Mutating an antibody against the HigA antitoxin

A phenylalanine on one helix of the target, the HigA family addiction module antitoxin of Enterobacterales, lies where the heavy chain (HC) and light chain (LC) of an antibody Fv converge. Nothing here is measured in a lab: both the structures and the outcomes are computed predictions.

Target sequence: MGEILTEEFLKPLNMSNDELAEAMGSCKQYIDDILCGLRRLTNEDARILAAIFGTDEDFWSNLQEMQVHREQQHK

Starting antibody: VH: EVQLVESGAEVKKPGSSVKVSCKASGYSFSDSVIHWVRQAPGQGLEWMGGIFILLDKTYYAQKFQGRVTITADESTSTAYMELSSLRSEDTAVYYCARRLVGQGPTALVWGQGTTVTVSS VL: QSALTQPASVSGSLGQSVTISCTGTSSDVGNYNYVSWYQQHPGKAPNLMIYETKRASGVSNRFSGSKSGNTASLTISGLQAEDEADYYCSSLVIFRAGVFGGGTKLTVL

Numbering is sequential along each chain, not by an antibody scheme. Residues marked HC or LC belong to the antibody, and all others to the target. At the start, that phenylalanine, Phe59, touches HC Phe52, HC Leu55, LC Ile94 and LC Phe95, while Glu8, Asp56 and Arg70 form salt bridges with the heavy chain. Each trial is compared with the parent sequence, the best design up to that point.

What comes of mutating HC valine 101 to lysine, where the valine rests against Ile4 and Glu8? Predicted affinity decreases sharply, and the complex cannot be modelled reliably. Although lysine could in principle pair with Glu8, its long, charged side chain probably suits the spot beside Ile4 poorly.

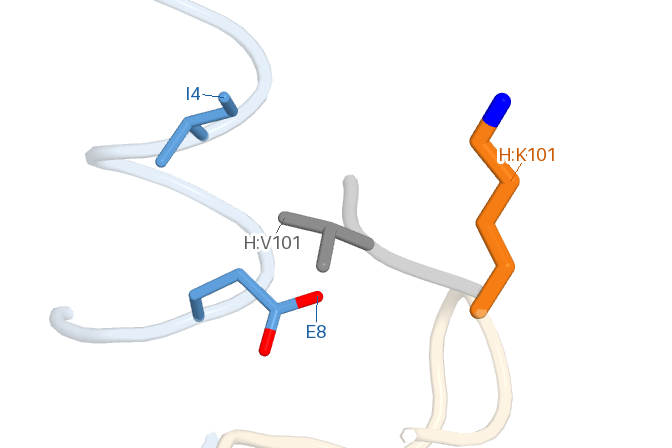
HC valine 101 to lysine, overlaid on the parent pose, with the old side chain gray, the new one orange, and target Ile4 and Glu8 blue. In every panel, a dashed line is a polar contact in that particular model; a bond that most other predictions lack is treated as absent in the text.

What happens with HC aspartate 31 to glutamate plus HC glutamine 103 to histidine? The aspartate forms a salt bridge with Arg70, and the glutamine grazes Glu7 and Glu8. The variant comes out about level in the prediction and is not kept. Neither new residue holds a steady contact, which suggests that this salt bridge is dispensable.

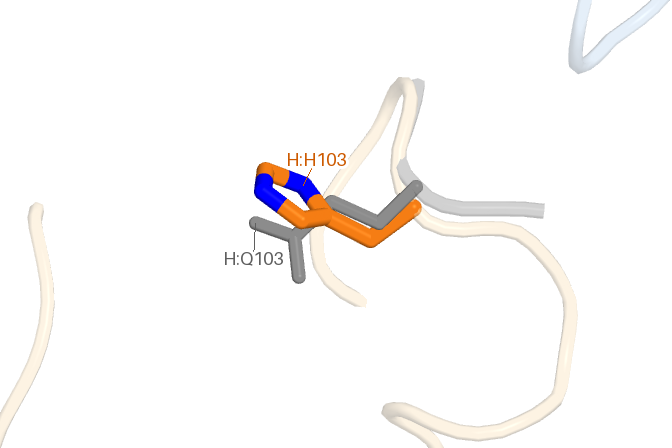
HC glutamine 103 to histidine, with no target residue near enough to draw.

How does the design fare with HC valine 101 to isoleucine and LC tyrosine 34 to alanine? The valine touches Ile4 and Glu8, and the tyrosine lies against Pro12. The pair underperforms in silico. Isoleucine retains only Ile4, alanine makes no lasting contact, and HC Leu55 loses Leu63. Removing an aromatic ring from proline is a plausible cost, though either mutation could be responsible.

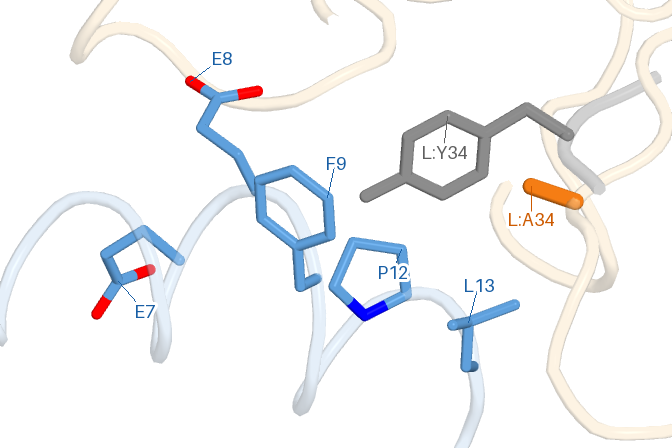
LC tyrosine 34 to alanine, with target Glu8, Phe9, Pro12 and Leu13.

What about HC aspartate 31 to lysine with LC asparagine 31 to phenylalanine? The aspartate pairs with Arg70, while the asparagine only brushes Leu13. This variant comes out far behind in the prediction, with no dependable placement on the target. Lysine may be repelled by Arg70, or the bulky phenylalanine may crowd its surroundings.

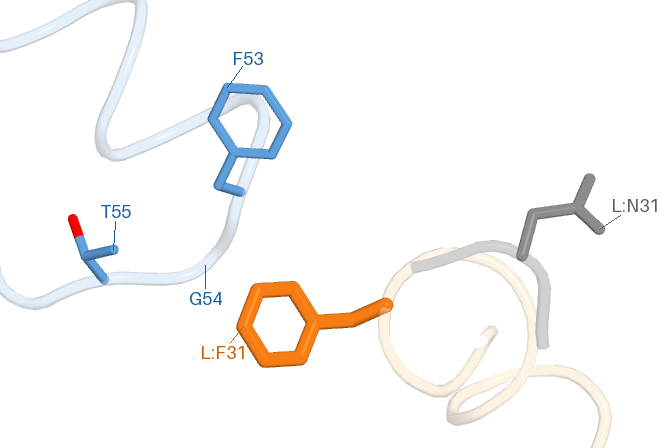
LC asparagine 31 to phenylalanine, overlaid on the parent pose, with target Phe53, Gly54 and Thr55.

What follows from LC phenylalanine 95 to isoleucine, replacing a ring that contacts Phe9, Gly54, Thr55 and Phe59? Predicted affinity hardly changes, so the parent sequence stays. Isoleucine still meets Phe9 and Phe59, though the Gly54 and Thr55 contacts go and LC Ile94 loses Glu8. Hydrophobic contact with the target's phenylalanines seems to matter more here than aromaticity.

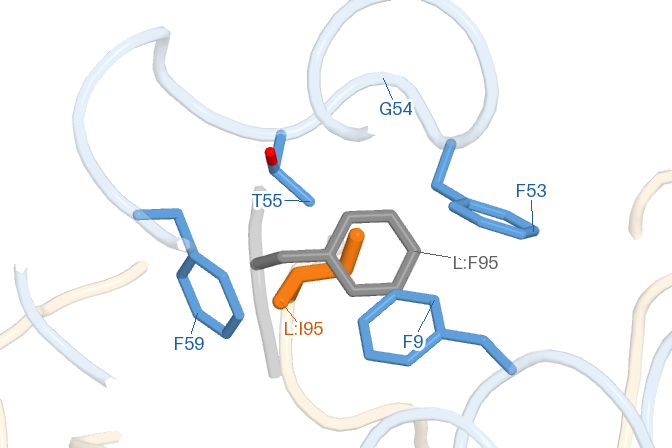
LC phenylalanine 95 to isoleucine, with target Phe9, Gly54, Thr55 and Phe59.

What is the effect of LC asparagine 33 to methionine, at a position that just reaches Leu13? The variant roughly ties with the parent sequence in silico and is set aside. Methionine finds no stable partner, so its added hydrophobic surface apparently goes unused.

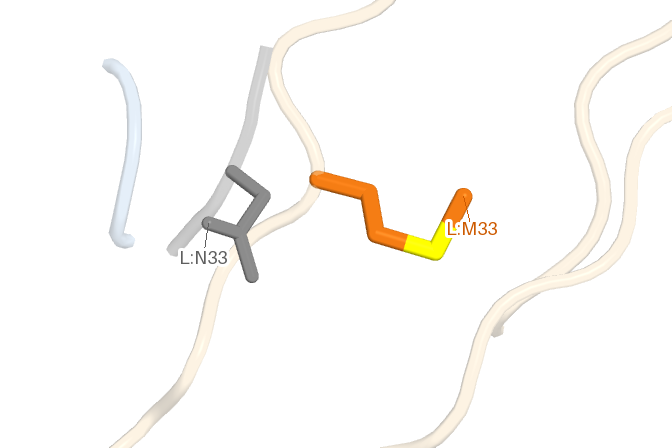
LC asparagine 33 to methionine, with the parent overlaid on the new pose and no target residue close enough to show.

How do HC leucine 100 to arginine and LC tyrosine 32 to leucine act together? The original leucine skims Glu8, and the tyrosine leans on Met15. Predicted affinity stays about the same, and neither mutation is kept. Arginine only skims Glu8 too, the new leucine grazes Leu13, and LC Phe95 loses Thr55. A positive charge near a glutamate does not guarantee a salt bridge, and the Met15 contact looks expendable.

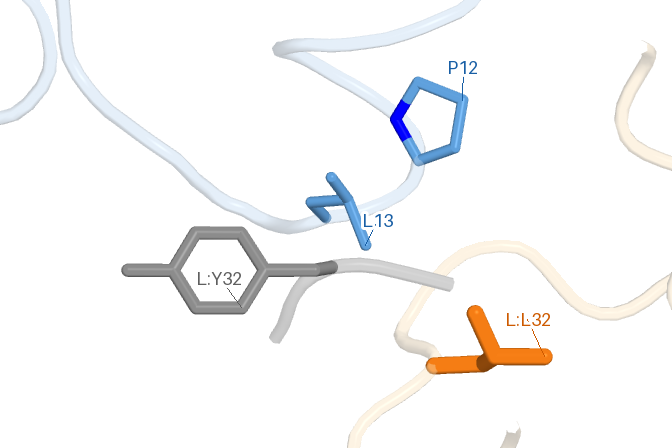
LC tyrosine 32 to leucine, with the parent overlaid on the new pose, beside target Pro12 and Leu13.

What does HC aspartate 31 to tyrosine do, given the aspartate's salt bridge with Arg70? It outperforms the parent sequence in silico and is carried forward. The tyrosine settles against Gln67, while Arg70 gains a salt bridge with HC Glu74 in the framework. The benefit may come from adding packing surface while the arginine still has an acidic partner.

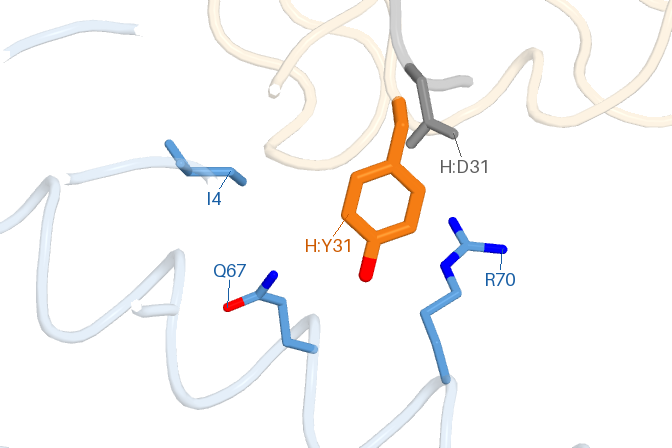
HC aspartate 31 to tyrosine, with target Ile4, Gln67 and Arg70.

Where do LC tyrosine 34 to alanine and LC valine 93 to alanine leave the design? The tyrosine now lies against Pro12 and Leu13, whereas the valine has no regular target contact. Predicted affinity decreases. LC Ala34 scarcely reaches Pro12, and LC Ala93 remains unengaged. Both variants lacking this tyrosine fall behind, which points to its ring as useful, although neither tests it alone.

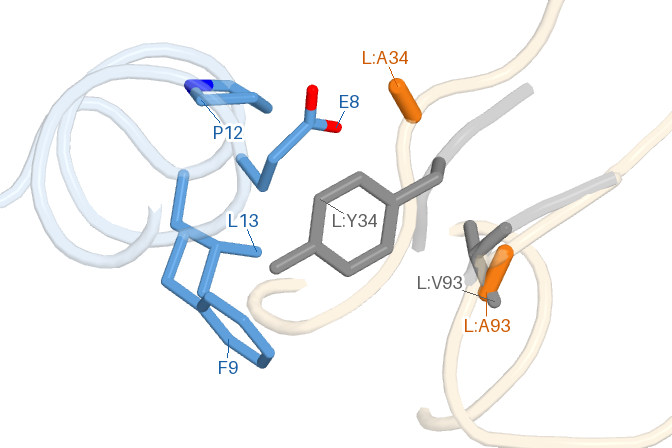
LC tyrosine 34 to alanine and LC valine 93 to alanine, with target Glu8, Phe9, Pro12 and Leu13.

What results from HC serine 30 to glycine, when the serine lightly touches Arg70? The variant underperforms by a wide margin in silico and yields no trustworthy pose. So faint a contact does not explain the drop. Glycine's flexibility might unsettle the loop that carries HC Tyr31.

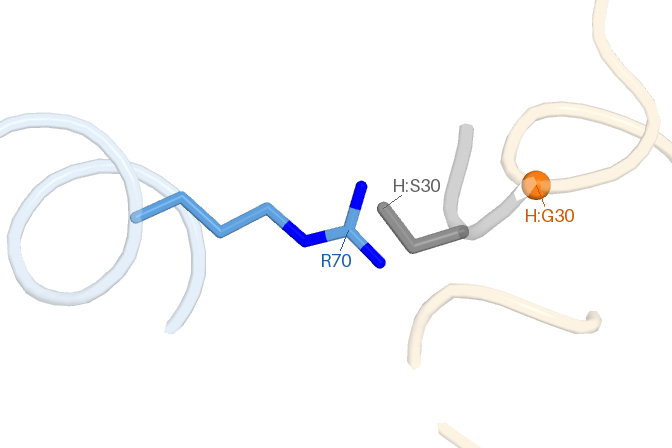
HC serine 30 to glycine, with target Arg70.

How does the prediction respond to LC tyrosine 32 to tryptophan, where the tyrosine has no consistent contact in the current parent sequence? The two come out about even, and tyrosine stays. Tryptophan reaches Phe9 and Leu13, but LC Tyr34 loses Leu13, so the larger ring may simply trade one contact for another.

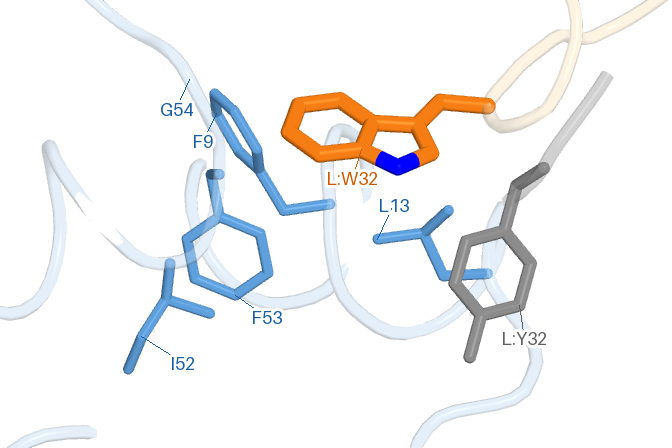
LC tyrosine 32 to tryptophan, with the parent overlaid on the new pose, near target Phe9, Leu13 and Phe53.

What happens on mutating LC phenylalanine 95 to threonine, where the ring sits against Phe9, Thr55 and Phe59? Predicted affinity decreases steeply, and the antibody's position becomes uncertain. Isoleucine is tolerated here in the earlier trial and, like threonine, branches near the backbone. The likely trouble is that threonine is too small and polar to cover the target's phenylalanines.

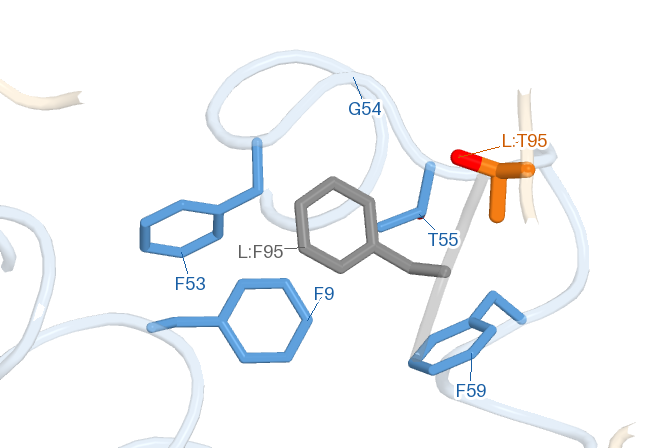
LC phenylalanine 95 to threonine, overlaid on the parent pose, with target Phe9, Thr55 and Phe59.

What about HC glycine 104 to tyrosine, at a residue whose backbone hydrogen-bonds to Glu8? It comes out far behind in the prediction, leaving no reliable complex to inspect. Glycine permits tight turns and close approaches, and a large ring probably keeps this loop from presenting its backbone to the glutamate.

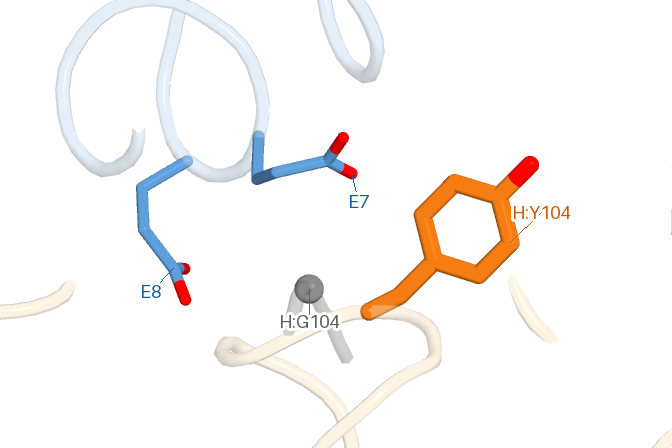
HC glycine 104 to tyrosine, overlaid on the parent pose, with target Glu7 and Glu8.

How does HC leucine 55 to arginine fare, with the leucine nestled among Phe59, Asn62, Leu63 and Met66? It underperforms heavily in silico, and no convincing pose emerges. This patch is mostly nonpolar, so burying a longer, charged side chain there is likely to be costly.

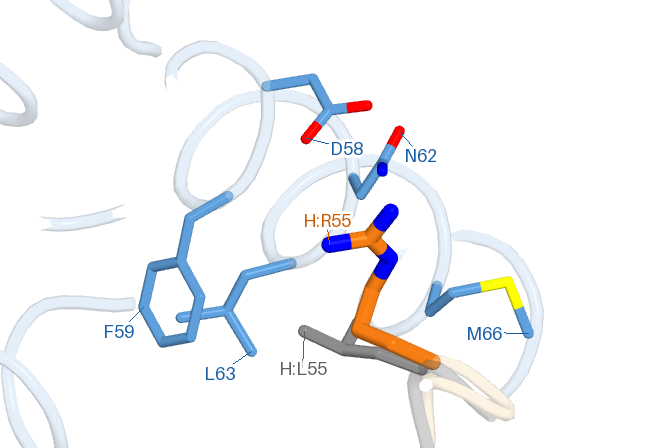
HC leucine 55 to arginine, overlaid on the parent pose, with target Phe59, Asn62, Leu63 and Met66.

What comes of HC glutamine 103 to lysine together with LC lysine 54 to isoleucine? The glutamine's backbone hydrogen-bonds to Glu8, and the original lysine has no steady partner on the target. Predicted affinity increases greatly, and both mutations join the parent sequence. LC Ile54 now rests on Pro12, while HC Lys103 only grazes Glu8. Hydrogen bonds also appear from HC Tyr31 to Gln67 and from LC Tyr34 to the backbone of Phe53. Nonpolar cover for the proline is an appealing explanation, but neither mutation is tested alone, so the credit belongs to the pair.

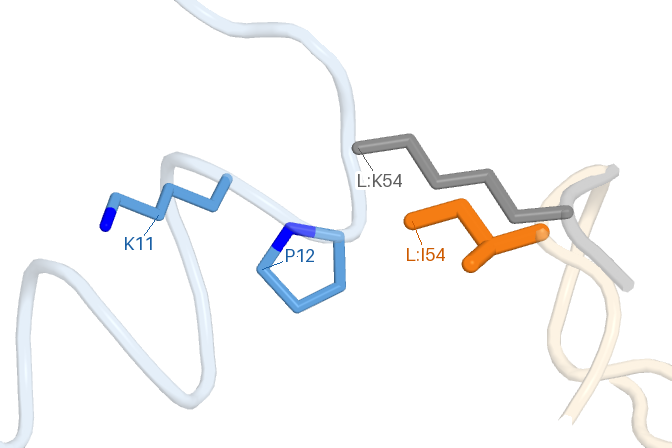
LC lysine 54 to isoleucine, with the parent overlaid on the new pose, beside target Lys11 and Pro12.

What is the effect of HC arginine 99 to glycine plus LC tyrosine 32 to glycine? The arginine forms a salt bridge with Glu8, and the tyrosine now contacts Leu13 and Met15. The variant comes out far behind in the prediction and cannot be placed with confidence. Lost charge pairing, lost packing and looser loops could each contribute.

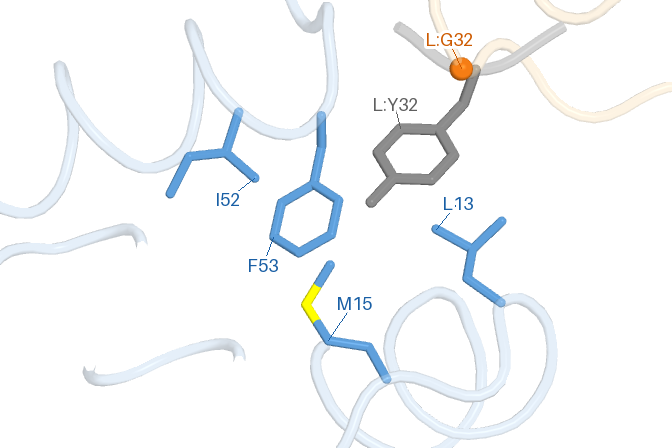
LC tyrosine 32 to glycine, overlaid on the parent pose, with target Leu13, Met15, Ile52 and Phe53.

How does the design respond to HC arginine 99 to asparagine with LC isoleucine 94 to alanine? The arginine pairs with Glu8, and the isoleucine touches Glu8, Phe9 and Phe59. Predicted affinity decreases, so the parent sequence stands. Neither replacement holds a contact, LC Tyr32 loses Leu13, and LC Phe95 shifts from Gly54 and Thr55 to Glu8. New hydrogen bonds, from the HC Lys103 backbone to Glu8 and from LC Arg96 to the Gly54 backbone, apparently cannot make up for the missing salt bridge and packing.

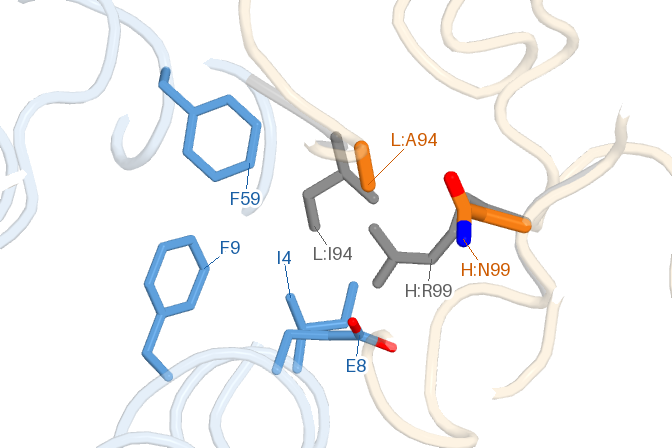
LC isoleucine 94 to alanine and HC arginine 99 to asparagine, with target Ile4, Glu8, Phe9 and Phe59.

The best design overall carries HC aspartate 31 to tyrosine, HC glutamine 103 to lysine and LC lysine 54 to isoleucine. It far outperforms the starting antibody in silico, and its interface is modelled with confidence.

Final antibody: VH: EVQLVESGAEVKKPGSSVKVSCKASGYSFSYSVIHWVRQAPGQGLEWMGGIFILLDKTYYAQKFQGRVTITADESTSTAYMELSSLRSEDTAVYYCARRLVGKGPTALVWGQGTTVTVSS VL: QSALTQPASVSGSLGQSVTISCTGTSSDVGNYNYVSWYQQHPGKAPNLMIYETIRASGVSNRFSGSKSGNTASLTISGLQAEDEADYYCSSLVIFRAGVFGGGTKLTVL

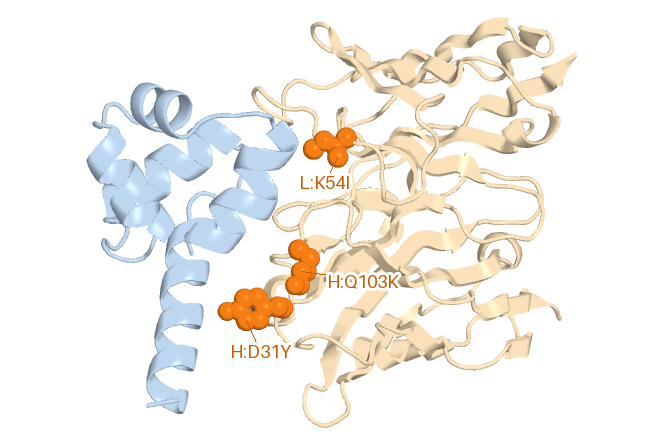
The whole final complex, with the target pale blue, the antibody pale orange, and side chains that differ from the start as orange spheres.

Against this target, the predictions favor a hydrophobic center: HC Phe52 and HC Leu55 against Phe59, with LC Ile94 and LC Phe95 spanning Phe9 and Phe59. Isoleucine serves about as well as phenylalanine at LC position 95. They also favor covering Pro12 and Leu13 with nonpolar or aromatic side chains, such as LC Ile54 and LC Tyr34, although that evidence comes from paired mutations. Nearby, LC position 32 accepts tyrosine, leucine or tryptophan.

Around this center, the favored design meets Glu8 with the positive charge of HC Arg99 and the backbones of HC Gly102 and HC Gly104, while the compact HC Val101 covers Ile4. HC Tyr31 reaches Ile4 and Gln67, HC Ser30 and HC Glu74 offer polar and acidic partners to Arg70, and HC Lys57 pairs with Asp56. The predictions argue against a long, positive side chain at HC position 55 or 101, a small polar one at LC position 95, bulk at HC position 104, glycine at HC position 30, and combinations that strip away HC Arg99 or LC Tyr34.